Q: The target is the UPF0102 protein KLP28_01070 from Nocardioidaceae, with this sequence: MDTPTDTPTDTPTGAPAGRRRSALVHSTSSAPLGRLPDRAAHLSLGEMGERFARRHLVAQGLVPLDRNWRCELGELDLVVLDGSVVVAVEVKTRRDVNHGHPVEAVGEEKLARLHRLAWRWQQDHGVRATGVRVDVVGVVWPRRGRPQLTHLRGVA

The starting design is an 87-residue minibinder: MTSEKVIKAAKEFAEEFAEEYPQYKNYKELLNAADENLDEIIEEFEEEVDGEEGENPEGLTEDEEFSNFFFVYIDKIAEANGLLPAI

Predicted structure:
């Protein structure tokens, strides 16, 4: 069985260490995701997938900036920093692949909208960045057994 | 058994599992060991519960709900101990 978090992420191009420093000053808004550690609580499949995705992204050196952000143009699941690039991460979670892999559920129109939202997020929060991109993370979390993750970098 | 009690048990079993296997050097080893032992762990869970209640709001059996949250808590324990997913 695949290692759920060990799938190498396909960071587009090398990830020079210097691109991450500027985001640390502005990441406080996404740091407190402490609801789960403090008490037993039911989580939806989507919430489980998002949390798993965030931890995978952090392990790859991406810095969390925000989650569940909304504006009049739509919403973003996760926003992270990869060096000097602001990344909107769309997370899709399913129990299996019988209706296609979850990464295939994000169509071209949705990707274009997410890209526009990433720019809007960056402008609204004043994070110093050289650009934006969209990644898709697919999580397959079976009814029994360990979850598995696929990360497609730079799909928009 | 209620979803709240199942989730609490999953947390406790994950904590006990992690204590029994303190030599894990990385996330992959812990996750693999948890997965390889999952059937036995669920059997122990079944022995401790009087659960005749079948399903939660997502239509999972008690064993399935246990499995889901067991891995949620294994993941959290890994984070707390500095075991990061390998790339």
């Amino acid at each position: 069985m695949d290692t759920p978090t060990d799938t190498p992420t396909d960071t587009p191009t090398g990830a020079p260490a210097g691109r991450r420093r500027s985001a640390l000053v502005h990441s406080t808004s996404s740091a407190p995701l402490g609801r789960l550690p403090d008490r037993a609580a039911h989580l939806s499949l989507g919430e489980m997938g998002e949390r798993f995705a965030r931890r995978h992204l952090v392990a790859q050196g991406l810095v969390p900036l925000d989650r569940n952000w909304r504006c009049e143009l739509g919403e973003l699941d996760l926003v992270v920093l990869d060096g000097s690039v602001v990344v909107a991460v769309e997370v899709k979670t399913r129990r299996d692949v019988n209706h296609g892999h979850p990464v295939e559920a994000v169509g071209e129109e949705k990707l274009a909208r997410l890209h526009r939202l990433a720019w809007r997020w960056q402008q609204d929060h004043g994070v110093r960045a050289t650009g934006v991109r969209v990644d898709v993370v697919g999580v397959v979390w079976p009814r029994r057994g360990r979850p598995q993750l696929t990360h497609l970098r730079g799909v928009a | 058994m209620t979803s709240e009690k199942v989730i609490k048990a999953a947390k406790e079993f994950a904590e006990e599992f992690a204590e029994e296997y303190p030599q894990y050097k990385n996330y992959k080893e812990l996750l693999n060991a948890a997965d390889e032992n999952l059937d036995e762990i669920i059997e122990e869970f079944e022995e401790e519960v009087d659960g005749e209640e079948g399903e939660n709001p997502e239509g999972l059996t008690e064993d399935e709900e246990f499995s889901n949250f067991f891995f949620v808590y294994i993941d959290k324990i890994a984070e707390a101990n500095g075991l990061l997913p390998a790339i």

Where do they meet?

A: The binder's second and third helices flank the target's P142–P147 loop, which carries R143, R144 and R146. The third also crosses target L43, M48, W141 and F52, reaching R54 and R55. The site combines greasy patches with plenty of positive charge. All structures and binding outcomes here are computed, not measured.

Q: What does the binder mutation N32D do?

A: Predicted affinity increases. In helix 2, N32 hydrogen-bonds to target R146, and the similarly sized aspartate makes that a salt bridge. Charge pairing probably explains the gain, though the binder also shifts slightly. This becomes the parent sequence.

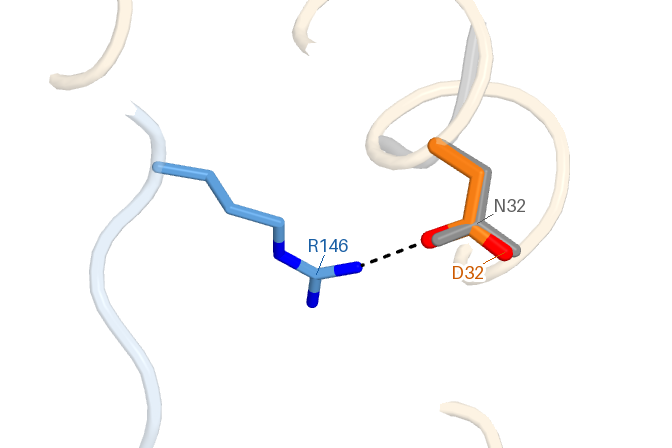
N32D beside target R146, with the old side chain gray, the new one orange and target residues blue. Each close-up shows one of several predicted models, with close polar atoms joined by dashes; the description keeps to bonds found in a majority of the models.

Q: And F13D+E19K+Y21M+E52Y?

A: The step is predicted to be neutral, so the parent sequence stays. These positions, in helix 1 and a loop, make no lasting target contact before or after.

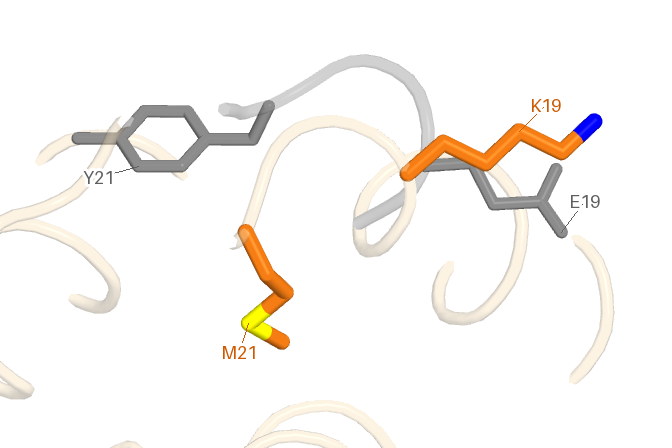
Y21M and E19K, with no target residue close enough to draw.

Q: What about E44W+E48K+N68F+L84A?

A: It is computed to be strongly unfavorable, with no reliable binding arrangement, and is dropped. N68 in helix 3 lies against target M48 and hydrogen-bonds to R95 and the P142 and R143 backbone. Phenylalanine cannot make those bonds, a plausible cause. But the step also removes helix 2 acids and shortens L84, which touches target A59, so blame is uncertain.

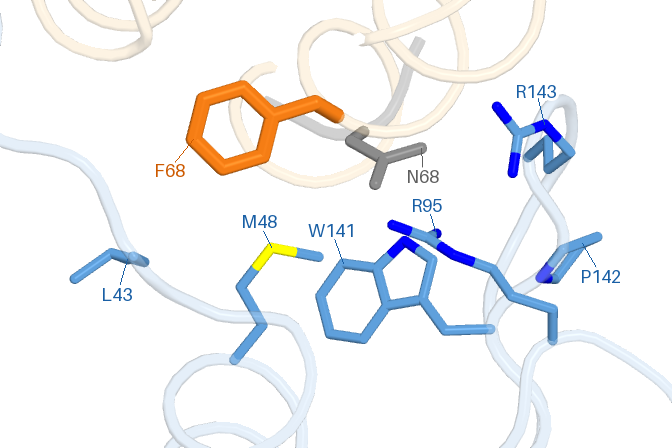
N68F among target L43, M48, R95, W141, P142 and R143.

Q: How does E64P fare?

A: Predicted affinity decreases sharply, and it is discarded. E64 forms a salt bridge with target R143, whereas proline touches G145 in a different binding arrangement. Proline lacks the backbone NH that helices use, so distortion of helix 3 may matter more than the lost charge.

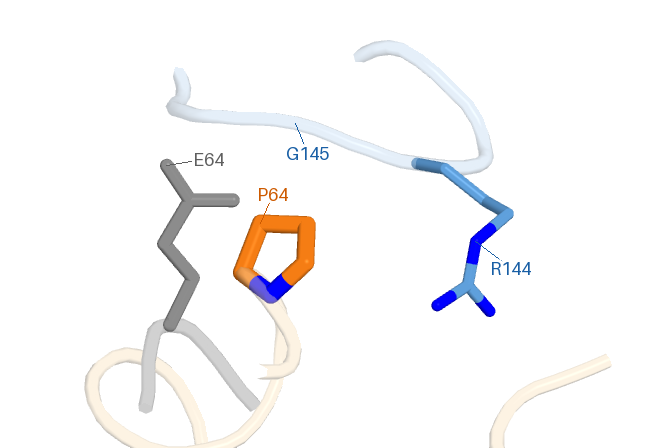
E64P near target R144 and G145.

Q: And E4R+D63S+F69Y+L84H?

A: This is expected to be a weaker binder and is not kept. F69 in helix 3 touches target L43; tyrosine also reaches M48 and hydrogen-bonds to W141. Meanwhile, the binder's tail loses its hold on target H56 and A59, and positions 4 and 63 make no lasting contact. Tail detachment or lost negative charge could outweigh the tyrosine's additions.

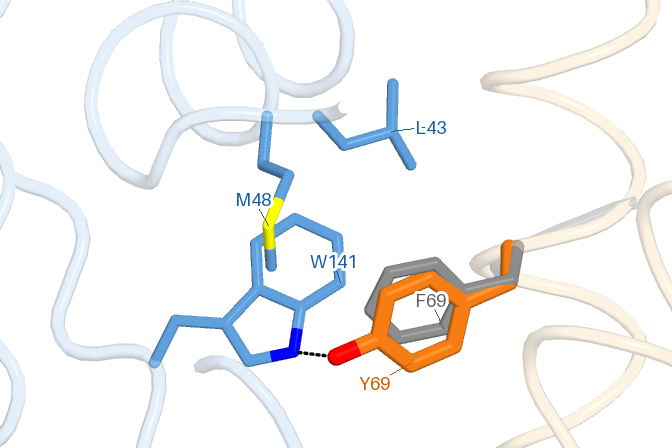
F69Y with target L43, M48 and W141.

Q: What does K76M do?

A: Predicted affinity is essentially unchanged. K76 in helix 3 puts a positive charge near target R51. Methionine rests against that arginine instead, and binder D75 and E79 form salt bridges to it. The contacts don't explain the lack of gain, and the parent sequence stays.

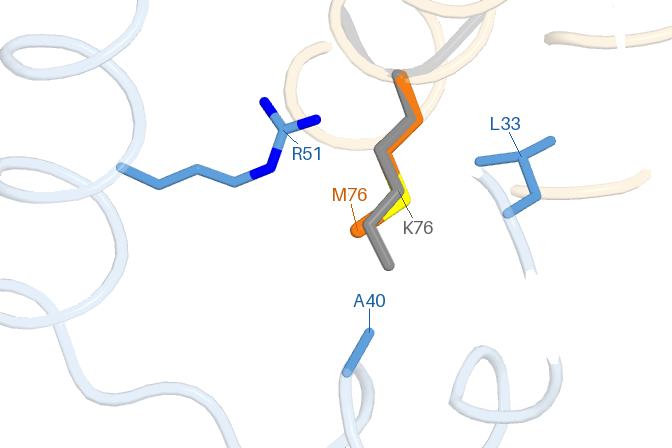
K76M with target L33, A40 and R51.

Q: What about E53D+N68D+F69Y+K76M?

A: The combination is predicted to be beneficial and becomes the parent sequence. D68 stays against target M48, forms a salt bridge with R95 and hydrogen-bonds to W141. Y69 hydrogen-bonds to the target's L43 backbone, M76 touches P37 and R51, and loop residue 53 stays clear. An acid facing R95 makes chemical sense, but no mutation can take sole credit. The gain comes despite E64 losing its salt bridge to target R143.

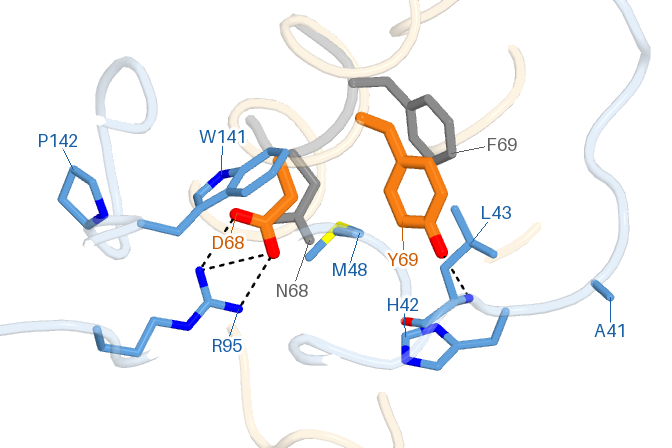
N68D and F69Y with target A41, H42, L43, M48, R95, W141 and P142.

Q: And E43L+F71Q+E79R+L84W?

A: A much weaker binder is expected, with no dependable placement, so it is rejected. In helix 3, F71 covers target G145–P147 and E79 pairs with R55, which L84 also touches. Glutamine gives up the aromatic surface, arginine brings a like charge, and tryptophan adds bulk. Any could contribute; E43 has no lasting contact to lose.

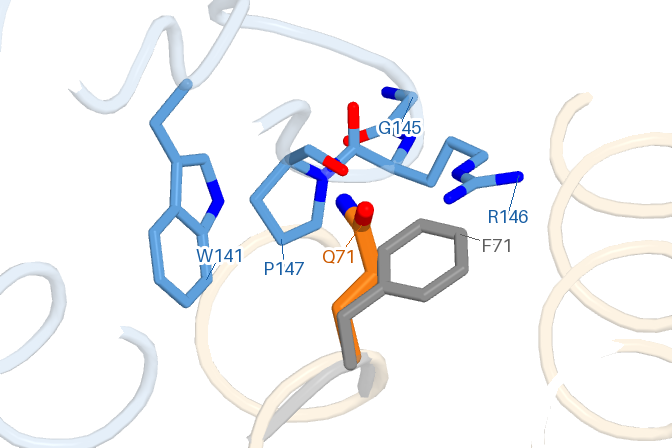
F71Q with target W141, G145, R146 and P147.

Q: How about E19R?

A: It is predicted to be neutral and is not retained. E19 in helix 1 only grazes target S27–S29, and arginine finds no regular partner, so charge here seems to matter little.

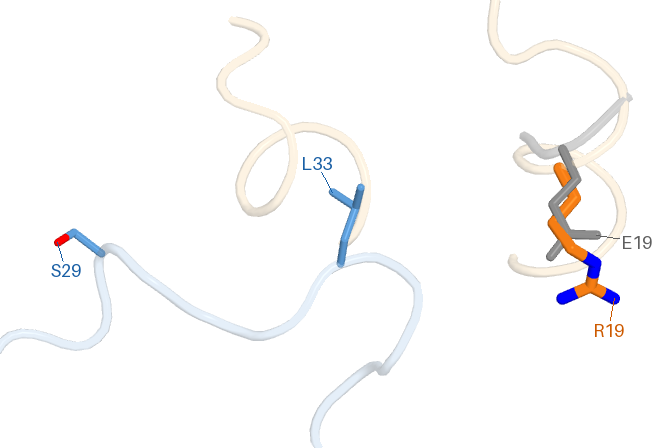
E19R near target S29 and L33.

Q: What happens with E46D+E47S+D68L+L84P?

A: Predicted affinity falls steeply, no trustworthy complex emerges, and the step is dropped. Leucine cannot reproduce D68's polar bonds to target R95 and W141, while positions 46 and 47 have no lasting contacts to lose. This echoes the step containing N68F, but both also replace binder L84, so the case against a hydrophobic residue at 68 is only suggestive.

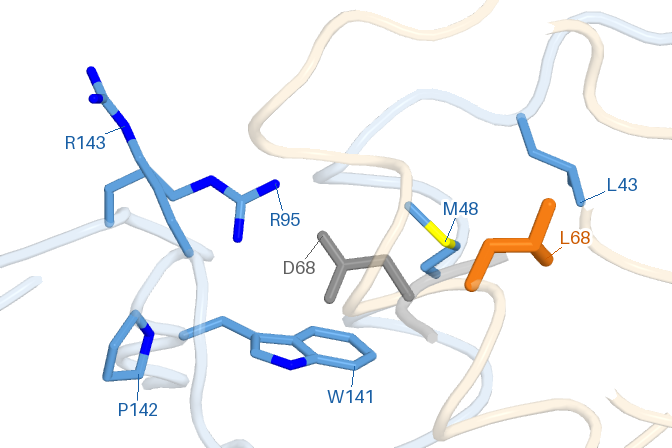
D68L among target L43, M48, R95, W141, P142 and R143.

Q: And E46S+E47H+E64M+D68N?

A: The computed outcome is about even, leaving the parent sequence in place. The binder sits differently: M64 touches target G145 and R146 rather than R143, and N68 lies against W141 and P147 without the R95 salt bridge. Positions 46 and 47 remain clear. Neither acid at 64 or 68 seems indispensable, though the rearrangement complicates comparison.

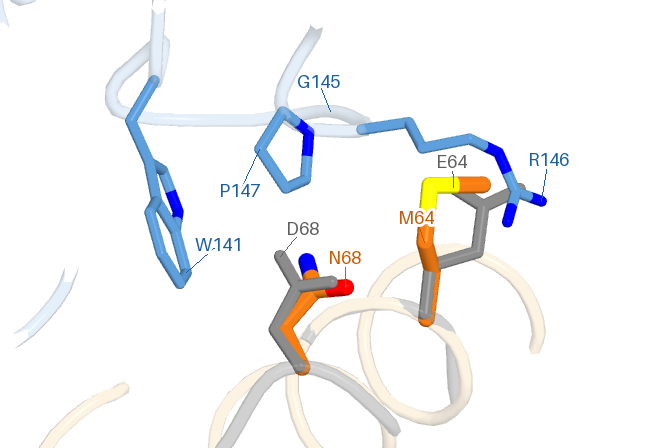
D68N and E64M with target W141, G145, R146 and P147.

Q: What does K28E do?

A: It is computed to be favorable and is carried forward. K28 has no regular partner, but glutamate forms a salt bridge with target R146, one helical turn from binder D32. Replacing a positive charge with a negative one beside this arginine likely helps. The binder's tail also gains contact with target H56 and Q60.

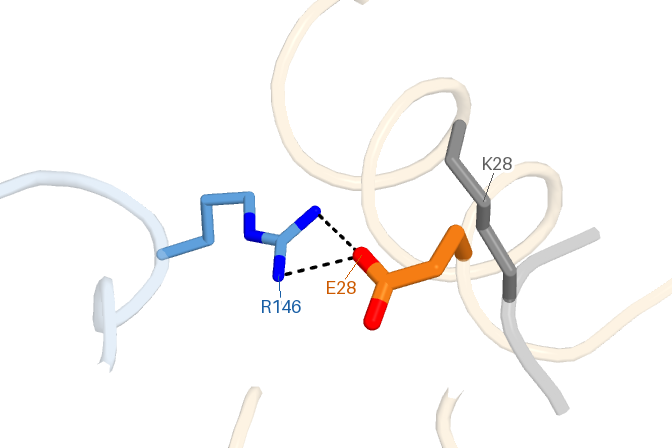
K28E beside target R146.

Q: What about E28L+I42K+D68N+D75E?

A: This is predicted to be strongly deleterious and is discarded. L28 loses the salt bridge to target R146, and K42 replaces a nonpolar contact with a like charge beside R144. N68 keeps a hydrogen bond to R95 without the charge pairing, and E75 pairs with R55 but no longer R51. Poorer charge matching across the site is the likely cause, rather than D68N alone, which is tolerated in the earlier combination.

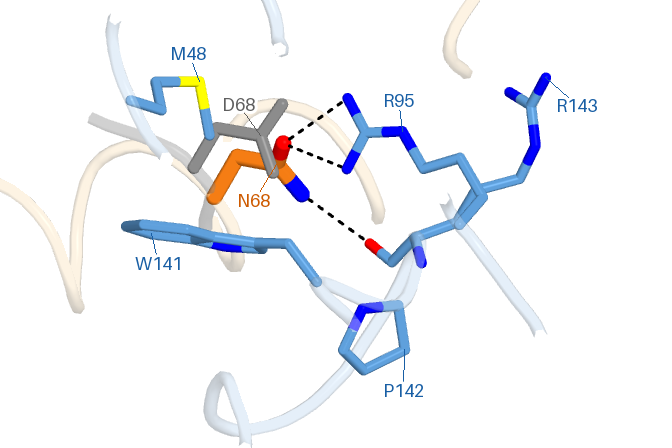
D68N with target M48, R95, W141, P142 and R143.

Q: And N26D?

A: Predicted affinity holds level, so it is not adopted. Neither side chain at this loop position engages the target, and contacts elsewhere are merely traded. Extra negative charge apparently does little without a partner.

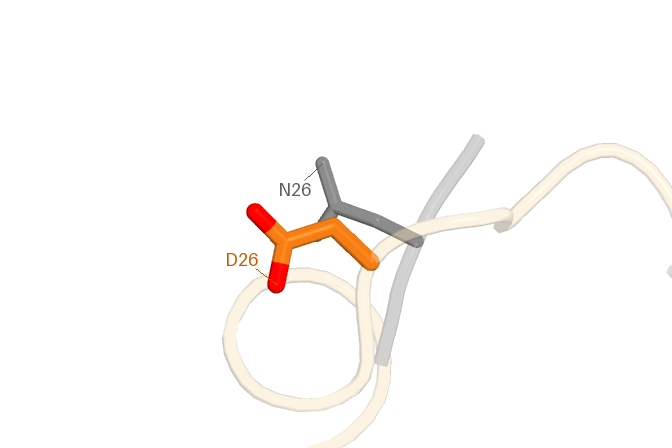
N26D, with no target residue within drawing range.

Q: How does A86P fare?

A: It is predicted to be neutral, and the parent sequence stands. A86 in the tail only brushes target H56 and Q60, and proline makes no persistent contact. Some contacts with target R55 disappear while others form, perhaps cancelling out.

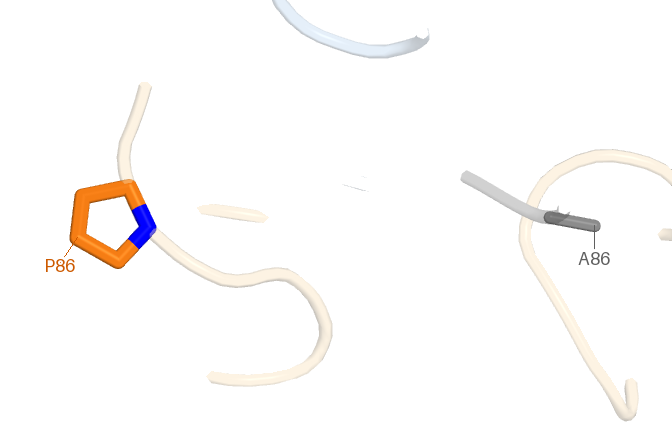
A86P, with no target residue near enough to show.

Q: What about E48Q+D50G+E62N+E65L?

A: A stronger binder is expected, and it becomes the parent sequence. None of the new residues, in helix 2, the following loop and helix 3, holds the target directly. As the binder settles, its Y27 meets target R55, L31 meets F52, and E58 pairs with R95, while D75 and E79 lose some close contact. The benefit may be indirect, and cannot be assigned to one mutation.

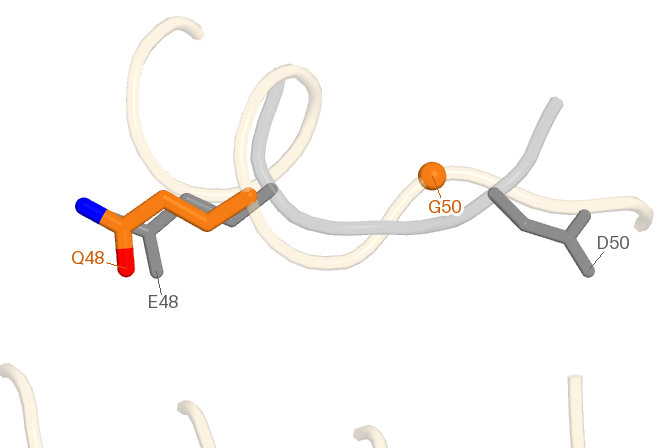
E48Q and D50G, with no target residue close enough to draw.

Q: And E58N?

A: Predicted affinity hardly moves, and the mutation is left out. This loop residue loses its salt bridge to target R95 and gains nothing. That bridge seems dispensable, perhaps because binder D68 also serves R95.

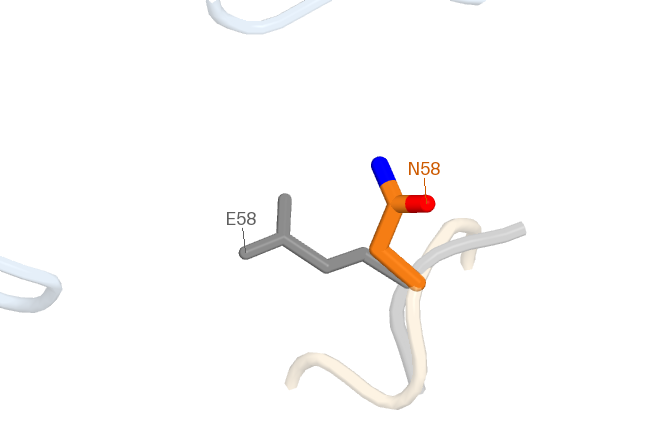
E58N, with no target residue within drawing range.

Q: What does E15P do?

A: It is computed to be highly unfavorable and is rejected. E15 has no lasting target contact, and proline just skims target L33. Yet binder L38 and I42 lose target R144, and Y69 loses a hydrogen bond to the H42 backbone. Proline probably disturbs helix 1, with effects that spread through the fold.

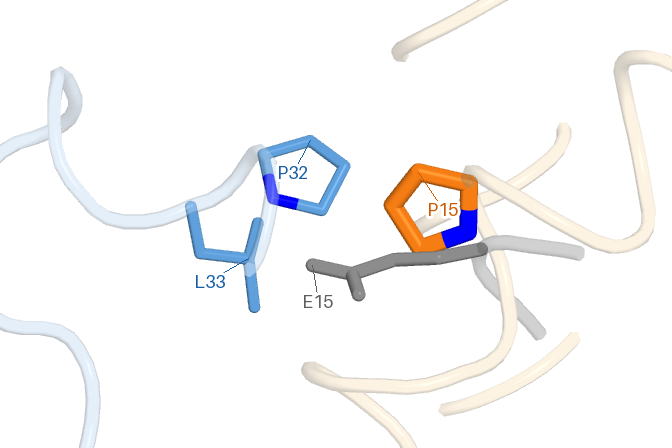
E15P near target P32 and L33.

Q: Which design is best overall?

A: The one carrying K28E+N32D+E48Q+D50G+E53D+E62N+E65L+N68D+F69Y+K76M. It has a confidently modelled interface and is expected to be a much stronger binder than the start. Its sequence is: MTSEKVIKAAKEFAEEFAEEYPQYKNYEELLDAADENLDEIIEEFEEQVGGEDGENPEGLTNDELFSDYFFVYIDMIAEANGLLPAI

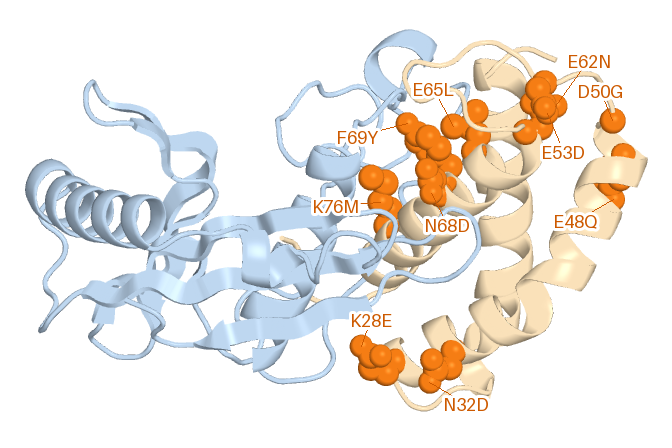
The final complex, with the target pale blue, the binder pale orange and side chains that differ from the start as orange spheres.

Q: So what does this target want from a binder?

A: The predictions favor acids placed directly against its arginines. The clearest evidence is for binder E28 and D32 at target R146, each beneficial as a single mutation. The model also pairs binder D39 and D63 with R144, D68 with R95, and D75 and E79 with R51 and R55. Overall negative charge is not enough, since an unpartnered acid adds nothing and one beneficial step removes several.

Between these charges, the favored design supplies nonpolar surface: binder F71 over target G145–P147, V72 against M48 and W141, L31 against F52, and L38 and I42 along R144. Y69 adds both an aromatic ring and backbone hydrogen bonds around target L43. These roles rest on modelled contacts rather than isolated mutations.

The predictions argue against proline at helical positions 15 and 64. More tentatively, because the evidence comes from combinations, they favor keeping position 68 small and polar, retaining F71 and L84, and avoiding positive side chains at 42 and 79, where they would face the target's arginines.